The target is ribosome-binding factor A from Candidatus Terrybacteria: MDRAKIKKKERLISLLAEIGGSFVRFEVDPNAMVTVTRTELSDDSRTVKFLVSIFPKNKEREILARLNKKNSVFKNYLKAKTRMKFLPSAFFDLDRSWEVELKIGSIKI

The starting antibody Fv, with heavy (HC) and light (LC) chains each numbered sequentially: VH: EVQLVQSGAEVKKPGASVKVSCKASGYTFTDDFMYWVRQAPGQGLEWIGEIYPDTGGTNFNEKFKSRATLTVDTSTSTAYLELSSLRSEDTAVYYCARDFEVSYWGQGTLVTVSS VL: DIQMTQSPSSLSASVGDRVTITCKASQNIYGFHAWFQQKPGKAPKGLIYSVSSLQSGVPSRFSGSGSGTDFTLTISSLQPEDFATYYCQQEIRIPATFGQGTKVEIK

The predicted pose of the binder on its target:
């Protein structure tokens, strides 16, 4: 029962990651590269969080701002790509996993 | 309430430059892109470019890239469009606009280029 | 650049008529589509964003539909204040581009 719910949620996260990855390629700035690196789905499945890597670094704030303004386009894109009844709202944020790795390296075990 | 208030009409000669201002109020100016669009008399709408006020980052329609400059002054919440080497075909109403999804436009600035 | 072509360029209609305006993009724009209304001497006003989402304060007689390259604005029952020029727009690529406009006139 709990394992079945976990597997269903994992499949949904995988689907959303694939679709989110395709979606961020529509970024209009030709000098920017956006990549979805992790995808998190809220416990109630109403919100999906896409963690992204943005290059170059000096475009991070403006591209995040643009991505987070396009939730209605994302929902239409998701609807066109799937048959989901309930379409989660998207939220985009920077993947800061490299900052965690840097902190671990600095401490030294 | 969101407002975009533009500077007044301008008359210029060919070869001159014009600088149009757009003062924003009612929202956090640095949070959203500002777009510039023009409309020649009796014609449709033409996108000029965009600026993100927080970073000053810009993107342009290639048609205007060599002659257009977009800047902001975050201390006054004002965006500026400067267009140089003016020609008669640059005669148009110039608009600033915030985030098309929310659809706030300035009132427009008529720039007339005539000899 | 992505070309946006509207049909018709102008139309005459009476109050109460159902009005349909079409917009065709030169390539797939994946729902990055909007509709604007403009009255003489005024700035454009957003009507519909993301294909079918009504802007705040826009009457429910306005609706948008479409996908891919083909988009439609419908006014279910034309009102006196709806006589204006209508523009479609894409925002998937720089430069953002607009249709040439459709003027809706009183018959």
């Amino acid at each position: 029962m709990d394992r079945a719910k976990i597997k269903k949620k994992e499949r949904l996260i995988s689907l959303l990651a694939e679709i989110g990855g395709s979606f961020v390629r529509f970024e209009v700035d030709p000098n920017a590269m956006v990549t979805v690196t992790r995808t998190e789905l809220s416990d109630d499945s109403r919100t999906v969080k896409f963690l992204v890597s943005i290059f170059p670094k000096n475009k991070e704030r403006e591209i995040l701002a643009r991505l987070n303004k396009k939730n209605s386009v994302f929902k239409n894109y998701l609807k066109a790509k799937t048959r989901m009844k309930f379409l989660p709202s998207a939220f985009f944020d920077l993947d800061r996993s490299w900052e965690v790795e840097l902190k671990i390296g600095s401490i030294k075990i | 309430e969101v407002q975009l208030v533009q500077s007044g009409a301008e008359v210029k000669k060919p070869g001159a430059s014009v600088k149009v201002s757009c003062k924003a109020s009612g929202y956090t100016f640095t949070d959203d892109f500002m777009y510039w669009v023009r409309q020649a008399p009796g014609q449709g709408l033409e996108w000029i470019g965009e600026i993100y006020p927080d970073t000053g980052g810009t993107n342009f329609n290639e048609k205007f890239k060599s002659r257009a400059t977009l800047t902001v002054d975050t201390s006054t919440s004002t965006a500026y469009l400067e267009l140089s080497s003016l020609r008669s075909e640059d005669t148009a109403v110039y608009y600033c606009a915030r985030d098309f999804e929310v659809s706030y436009w300035g009132q427009g600035t008529l720039v007339t280029v005539s000899s | 650049d992505i070309q946006m072509t509207q049909s018709p360029s102008s139309l005459s209609a009476s109050v109460g008529d159902r009005v349909t305006i079409t917009c065709k993009a030169s390539q797939n724009i994946y729902g990055f589509h909007a509709w604007f209304q403009q009255k003489p001497g005024k700035a454009p006003k957003g009507l519909i964003y993301s294909v079918s989402s009504l802007q705040s304060g826009v009457p429910s007689r306005f609706s948008g539909s479409g996908s891919g390259t083909d988009f439609t604005l419908t006014i279910s029952s034309l009102q006196p204040e709806d006589f204006a020029t209508y523009y479609c727009q894409q925002e998937i690529r720089i430069p953002a581009t607009f249709g040439q406009g459709t003027k809706v006139e009183i018959k």

All structures and outcomes here come from a prediction model, not from measurement, and real binding may differ.

## Step 1: HC 102, LC 91 and 92

The swaps are HC V102Y, LC E91D and LC I92F. HC Val102 has no steady target contact, LC Glu91 forms a salt bridge with target Lys70, and LC Ile92 rests against target Phe26.

The model predicts severely impaired binding, so the starting design remains the current lead. No reliable pose emerges, though a shorter acid might struggle to reach the lysine.

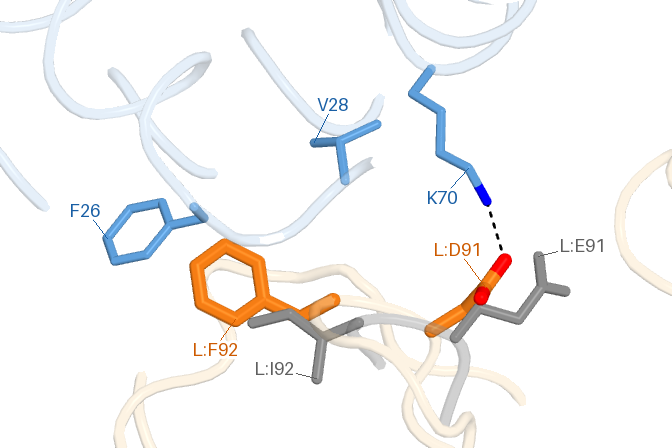
LC I92F and E91D near target Phe26, Val28 and Lys70, with old side chains gray, new ones orange and target residues blue. Here and below, any dashes link polar atoms that lie close in one sampled model; the discussion ignores those that don't recur across predictions.

## Step 2: HC 101, LC 30 and 50

Next come HC E101L, LC Y30R and LC S50A. HC Glu101 and LC Ser50 both hydrogen-bond to target Ser72, while LC Tyr30 lies against target Phe26 and Tyr77.

Should these be adopted, the target is expected to be held far more weakly. The pose is uncertain, but removing both polar partners of target Ser72 may contribute.

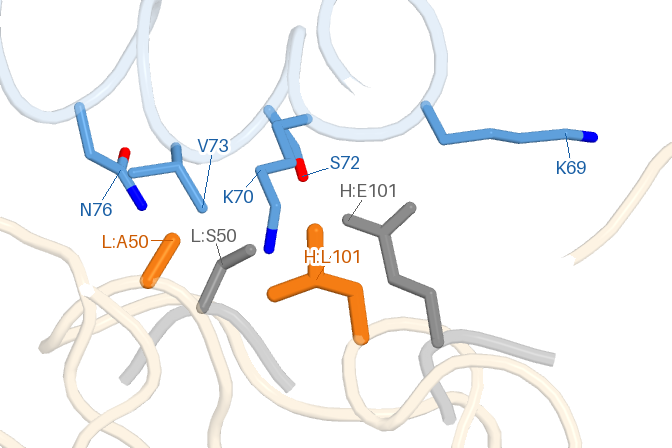
LC S50A and HC E101L near target Lys70, Ser72 and Asn76.

## Step 3: LC 53 and 94

LC S53N changes a serine that grazes target Ser72, and LC I94Y changes an isoleucine sitting against target Val28.

The computed verdict is greatly reduced binding. Without a dependable pose, there are no contacts to explain it.

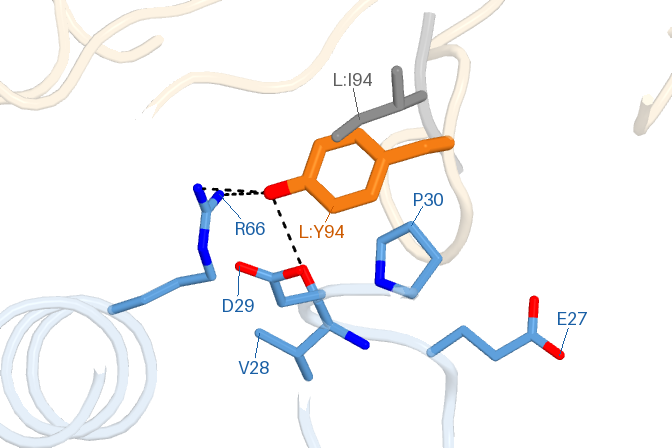
LC I94Y near target Val28, Asp29 and Pro30.

## Step 4: Position 32 on both chains

HC D32E lengthens an acid paired with target Lys69. LC F32V replaces a ring touching target Phe23, Phe26 and Val73.

Swapping these in is predicted to leave a much weaker binder. The model cannot settle on a complex. Valine may be too small for that hydrophobic patch, but neither swap is isolated.

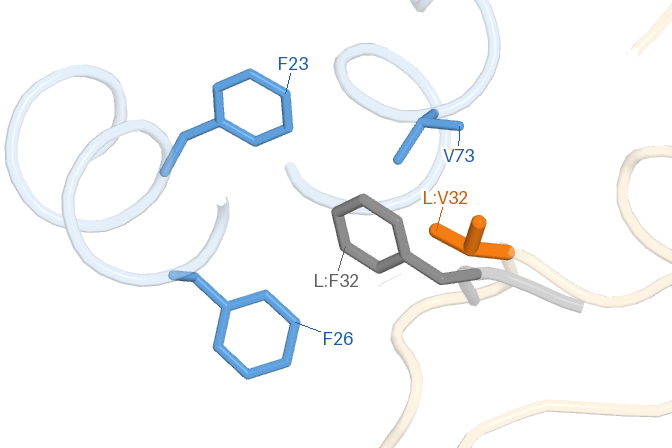
LC F32V beside target Phe23, Phe26 and Val73.

## Step 5: HC 52, LC 30 and 92

HC Y52F takes the hydroxyl off a ring lying along target Arg61, Glu62 and Ala65. LC Y30S and LC I92Y alter two neighbors of target Phe26.

With these in place, the modelled binder falls far behind the current lead. Its placement is unclear, though disturbed packing around target Phe26 is plausible.

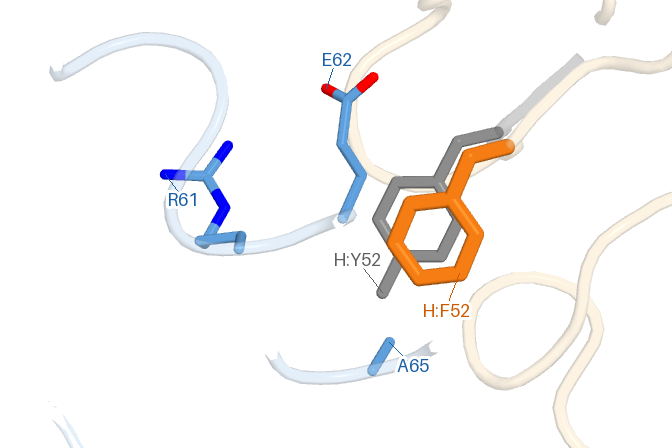
HC Y52F, overlaid on the earlier pose, with target Arg61, Glu62 and Ala65.

## Step 6: HC 57 and 59, LC 30

This step combines HC G57S, HC N59Y and LC Y30F. HC Gly57 brushes target Glu62, HC Asn59 skims target Asp29, Pro30 and Arg66, and LC Tyr30 meets target Phe26 and Tyr77.

The predicted grip is far worse, with no trustworthy pose. Perhaps the larger HC residues crowd the edge of the interface.

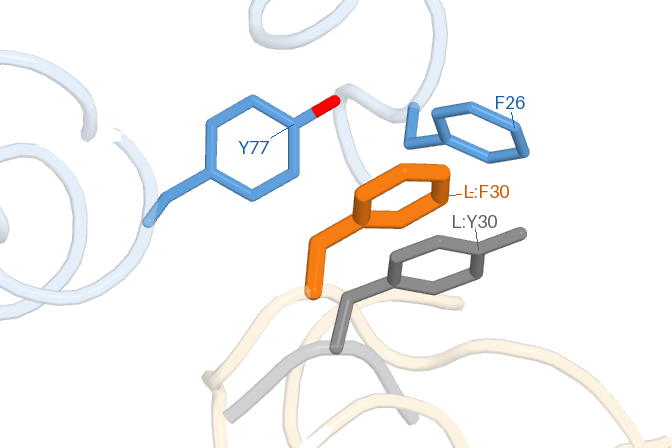
LC Y30F beside target Phe26 and Tyr77.

## Step 7: HC 33 and 59, LC 32

Here the swaps are HC F33Y, HC N59D and LC F32R. HC Phe33 leans on target Glu62 and Arg66, HC Asn59 is peripheral, and LC Phe32 covers target Phe23, Phe26 and Val73.

The model reports badly impaired binding and no clear docking. One suspect is the new arginine, which would bring positive charge to a greasy patch near target Lys70.

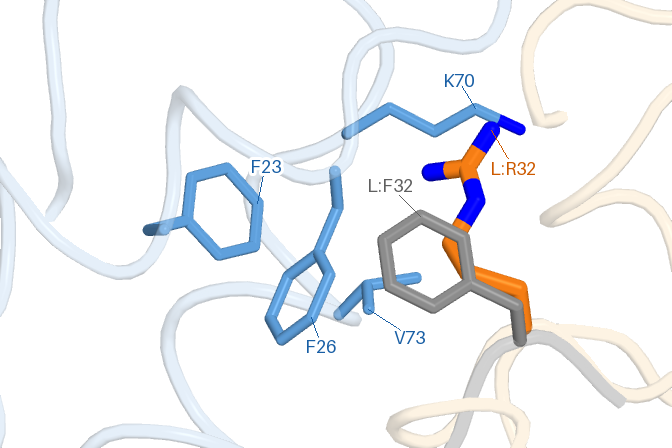
LC F32R, overlaid on the earlier pose, with target Phe23, Phe26, Lys70 and Val73.

## Step 8: HC 59, LC 32 and 92

HC N59M replaces the same peripheral asparagine, while LC F32Y and LC I92F enlarge two residues touching target Phe26.

If these are adopted, the expected hold is much weaker. Crowding around target Phe26 could be responsible, but the pose is too uncertain to tell.

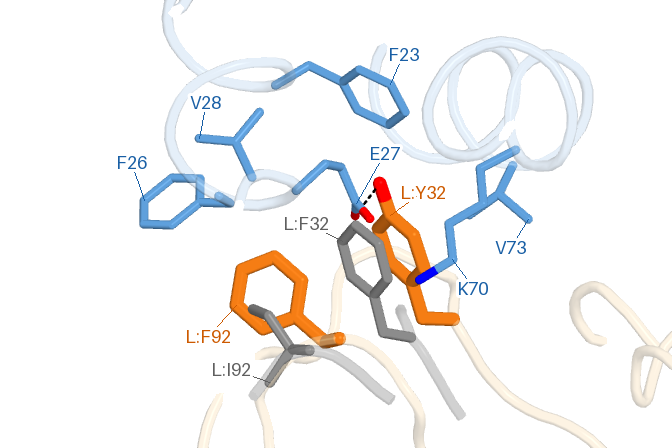
LC F32Y and I92F near target Phe23, Phe26 and Val28.

## Step 9: HC 32, LC 50

HC D32L removes an acid paired with target Lys69. LC S50R replaces a serine tucked against target Ser72, Val73 and Asn76.

The predicted verdict is sharply reduced binding, without a credible complex. A lost salt bridge and a bulky residue in a snug spot are both plausible causes.

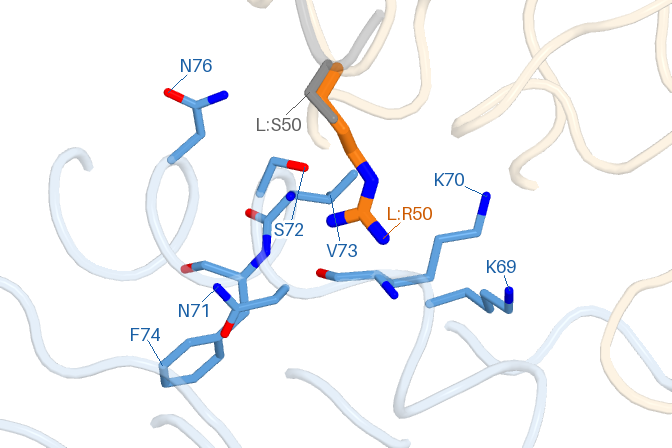
LC S50R, overlaid on the earlier pose, with target Ser72, Val73 and Asn76.

## Step 10: LC 94 and 96

LC I94F and LC A96F put two rings into CDR-L3. LC Ile94 touches target Val28, whereas LC Ala96 makes no consistent contact.

Swapping them in gives a stronger predicted binder, which becomes the current lead. Both rings press against target Val28, probably burying it better, though their shares cannot be separated. Elsewhere, HC Thr55 gains contact with target Arg61, LC Tyr30 leaves target Tyr77, and LC Ser50 loses its hydrogen bond to target Ser72.

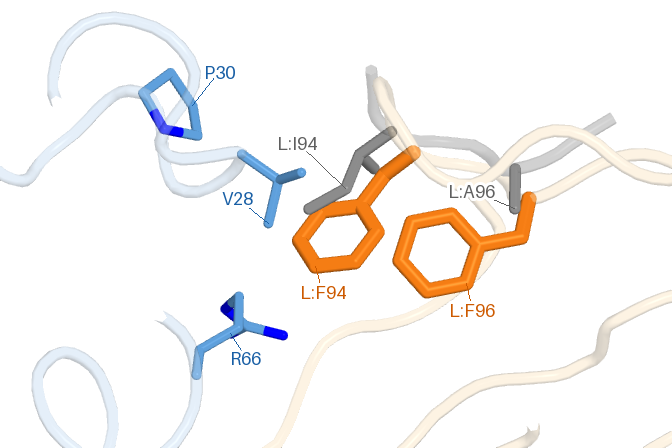
LC I94F and A96F with target Val28, Pro30 and Arg66.

## Step 11: LC 52 and 53

The swaps are LC S52N and LC S53N. LC Ser52 has no lasting contact, and LC Ser53 only grazes target Ser72.

With both in place, the binder is predicted to outperform the current lead and replaces it. LC Asn52 hydrogen-bonds to target Asn76, LC Asn53 remains marginal, and LC Ser50 regains its bond to target Ser72. The amide's extra reach at LC 52 likely helps, although it is not tested alone.

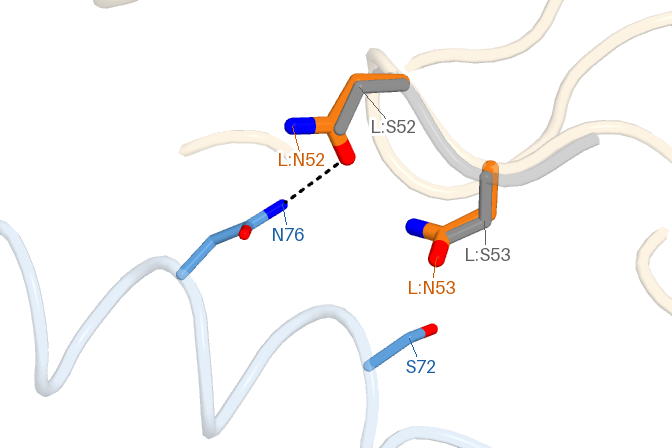
LC S52N and S53N near target Ser72 and Asn76.

## Step 12: HC 33 and 54, LC 92

HC F33Q replaces the ring against target Glu62 and Arg66, and HC D54Y removes the acid paired with target Arg61. LC I92D changes a hydrophobic neighbor of target Phe26.

The model's output is heavily impaired binding with no reliable pose. Giving up a salt bridge and nonpolar packing together probably costs too much.

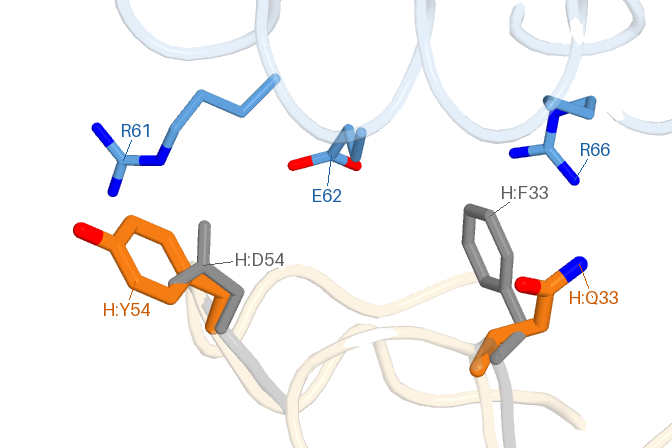
HC F33Q and D54Y, overlaid on the earlier pose, with target Arg61, Glu62 and Arg66.

## Step 13: LC 50 and 92

LC S50T adds a methyl to the serine contacting target Ser72, Val73 and Asn76. LC I92N makes a residue touching target Phe26 polar.

Should this pair be adopted, the predicted hold is far weaker. LC Thr50 still bonds to target Ser72, but neither its backbone nor LC Asn52 bonds to target Asn76. LC Asn92 hardly reaches target Phe26, and LC Phe32 leaves target Phe23. Both polar and nonpolar losses may matter.

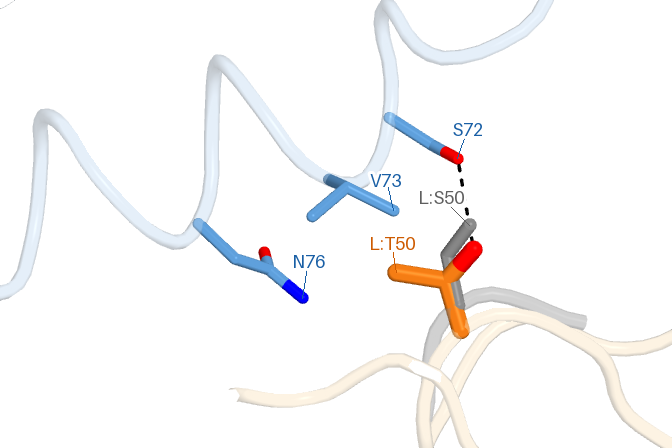
LC S50T with target Ser72, Val73 and Asn76.

## Step 14: LC 32 and 50

LC F32Y adds a hydroxyl to the ring now touching target Phe23, Phe26, Lys70 and Val73. LC S50N enlarges the serine beside target Ser72 and Asn76.

This binder is computed to grip much worse. LC Tyr32 loses target Phe23. LC Asn50 hydrogen-bonds to target Lys70 and Ser72 but gives up the backbone bond to target Asn76, suggesting that a new bond cannot offset a poorer fit here.

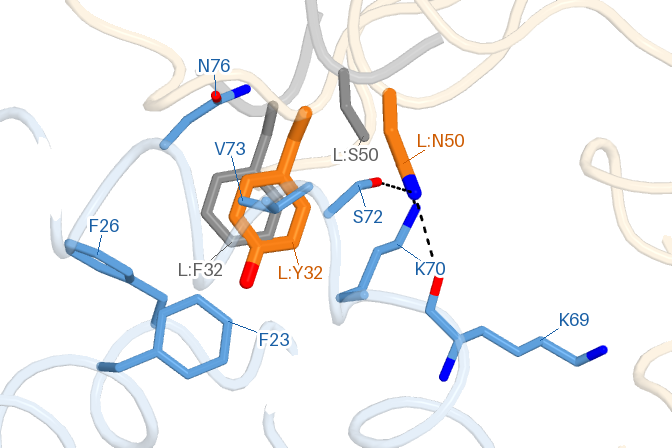
LC S50N and F32Y near target Phe23, Lys70, Ser72 and Asn76.

## Step 15: HC 52 and 101, LC 30

Now HC Y52F joins HC E101D and LC Y30I. HC Tyr52 lies along target Arg61, Glu62 and Ala65, HC Glu101 bonds to target Ser72, and LC Tyr30 touches target Phe26.

The modelled verdict is improved binding, and all three carry forward. HC Phe52 keeps the same contacts, while HC Asp101 forms a salt bridge with target Lys70. LC Ile30 reaches target Phe26 and Tyr77, though LC Ile92 slips off the former. The new charge pair and restored packing are likely contributors.

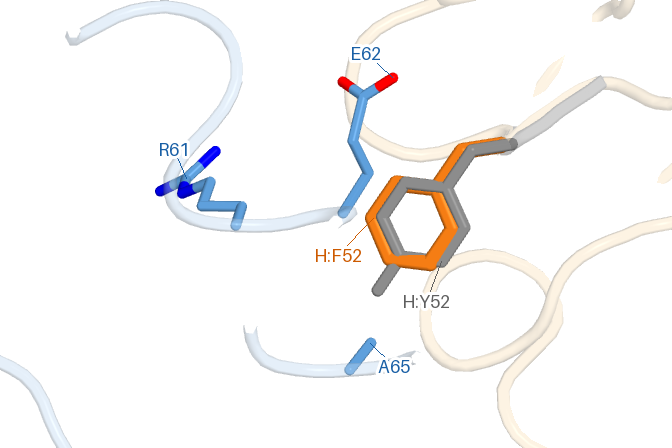
HC Y52F beside target Arg61, Glu62 and Ala65.

## Step 16: LC 31 and 94

LC G31F adds a side chain where glycine just brushes target Val73. LC F94W enlarges a ring resting on target Val28.

Swapping these in is expected to strengthen binding, making this the current lead. LC Phe31 covers target Asn76, Tyr77 and Ala80 on a helix, and LC Trp94 spans target Val28, Asp29 and Pro30 in a loop. LC Tyr49 picks up target Ser72, while LC Phe32 loses target Phe23. Broader surface burial probably explains the gain.

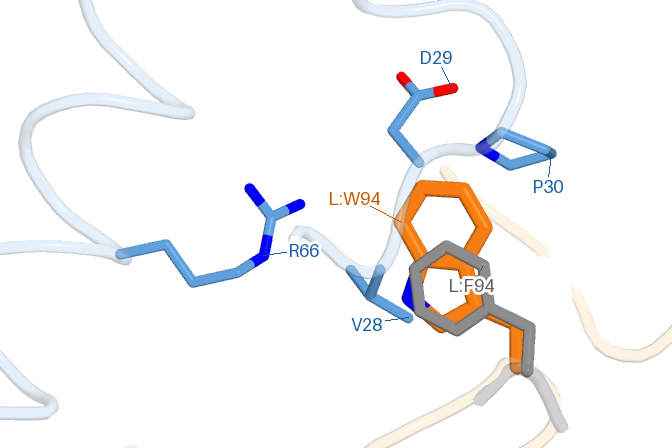
LC F94W with target Val28, Asp29 and Pro30.

## Step 17: LC 92 and 96

LC I92V trims a residue now only skimming target Phe26 and Val28. LC F96P removes a ring that contacts target Val28.

With these in place, the binder is predicted to underperform the current lead. LC Val92 stays marginal and LC Pro96 makes no steady contact. Lost packing on target Val28 seems to outweigh LC Phe32 regaining target Phe23.

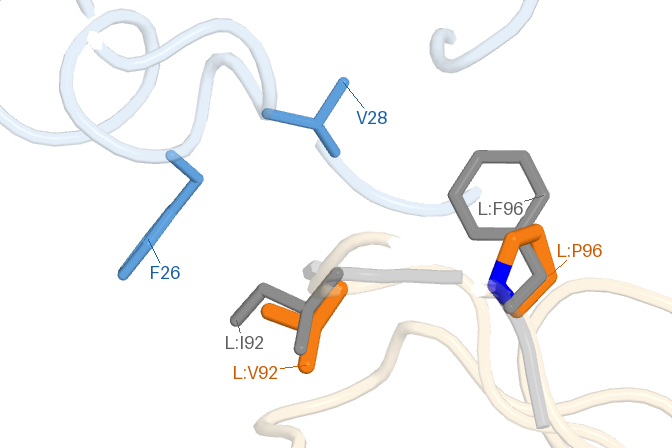
LC I92V and F96P near target Phe26 and Val28.

## Step 18: HC 101, LC 31

HC D101E lengthens the acid paired with target Lys70. LC F31W enlarges the ring on target Asn76, Tyr77 and Ala80.

The computed grip is worse, so neither is kept. HC Glu101 trades the salt bridge for a hydrogen bond to target Ser72. LC Trp31 finds no new partners, and LC Ile30 loses target Tyr77. Either loss could explain the drop.

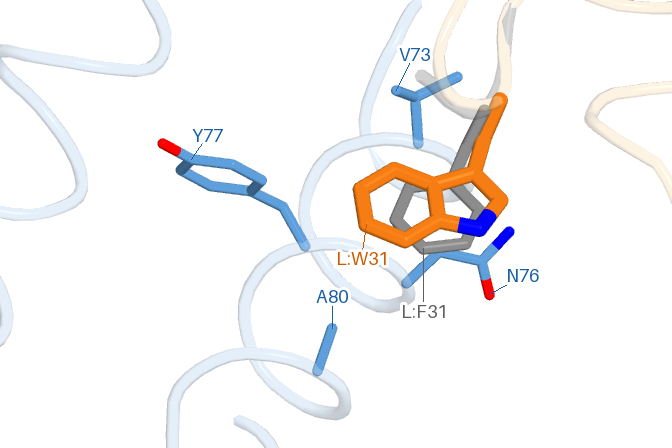
LC F31W with target Asn76, Tyr77 and Ala80.

## What the predictions favor

The best design comes from step 16 and is predicted to bind far better than the start. It carries HC Y52F and E101D, plus LC Y30I, G31F, S52N, S53N, I94W and A96F.

Its sequence: VH: EVQLVQSGAEVKKPGASVKVSCKASGYTFTDDFMYWVRQAPGQGLEWIGEIFPDTGGTNFNEKFKSRATLTVDTSTSTAYLELSSLRSEDTAVYYCARDFDVSYWGQGTLVTVSS VL: DIQMTQSPSSLSASVGDRVTITCKASQNIIFFHAWFQQKPGKAPKGLIYSVNNLQSGVPSRFSGSGSGTDFTLTISSLQPEDFATYYCQQEIRWPFTFGQGTKVEIK

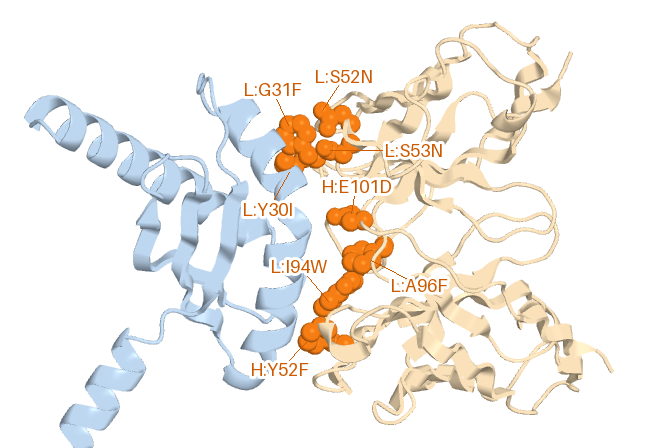
The final complex, with the target pale blue, the binder pale orange and side chains that differ from the start as orange spheres.

The predictions favor acids facing the target's basic residues: HC Asp54 for Arg61, HC Glu50 for Arg66, HC Asp32 and Asp99 for Lys69, and HC Asp101 and LC Glu91 for Lys70. Rings at HC 33 and 52 lie along the same helical stretch.

They also favor hydrophobic cover, with LC Trp94 and Phe96 around target Val28, and LC Ile30, Phe31 and Phe32 across target Phe26, Val73, Tyr77 and Ala80. A small serine at LC 50 and an asparagine at LC 52 supply hydrogen bonds to target Ser72 and Asn76.

They argue against removing the salt-bridging acids, dropping the ring at LC 96, or replacing LC Phe32, Ser50 or Ile92. Every such variant carries other swaps too, so these cautions about single positions are inferences.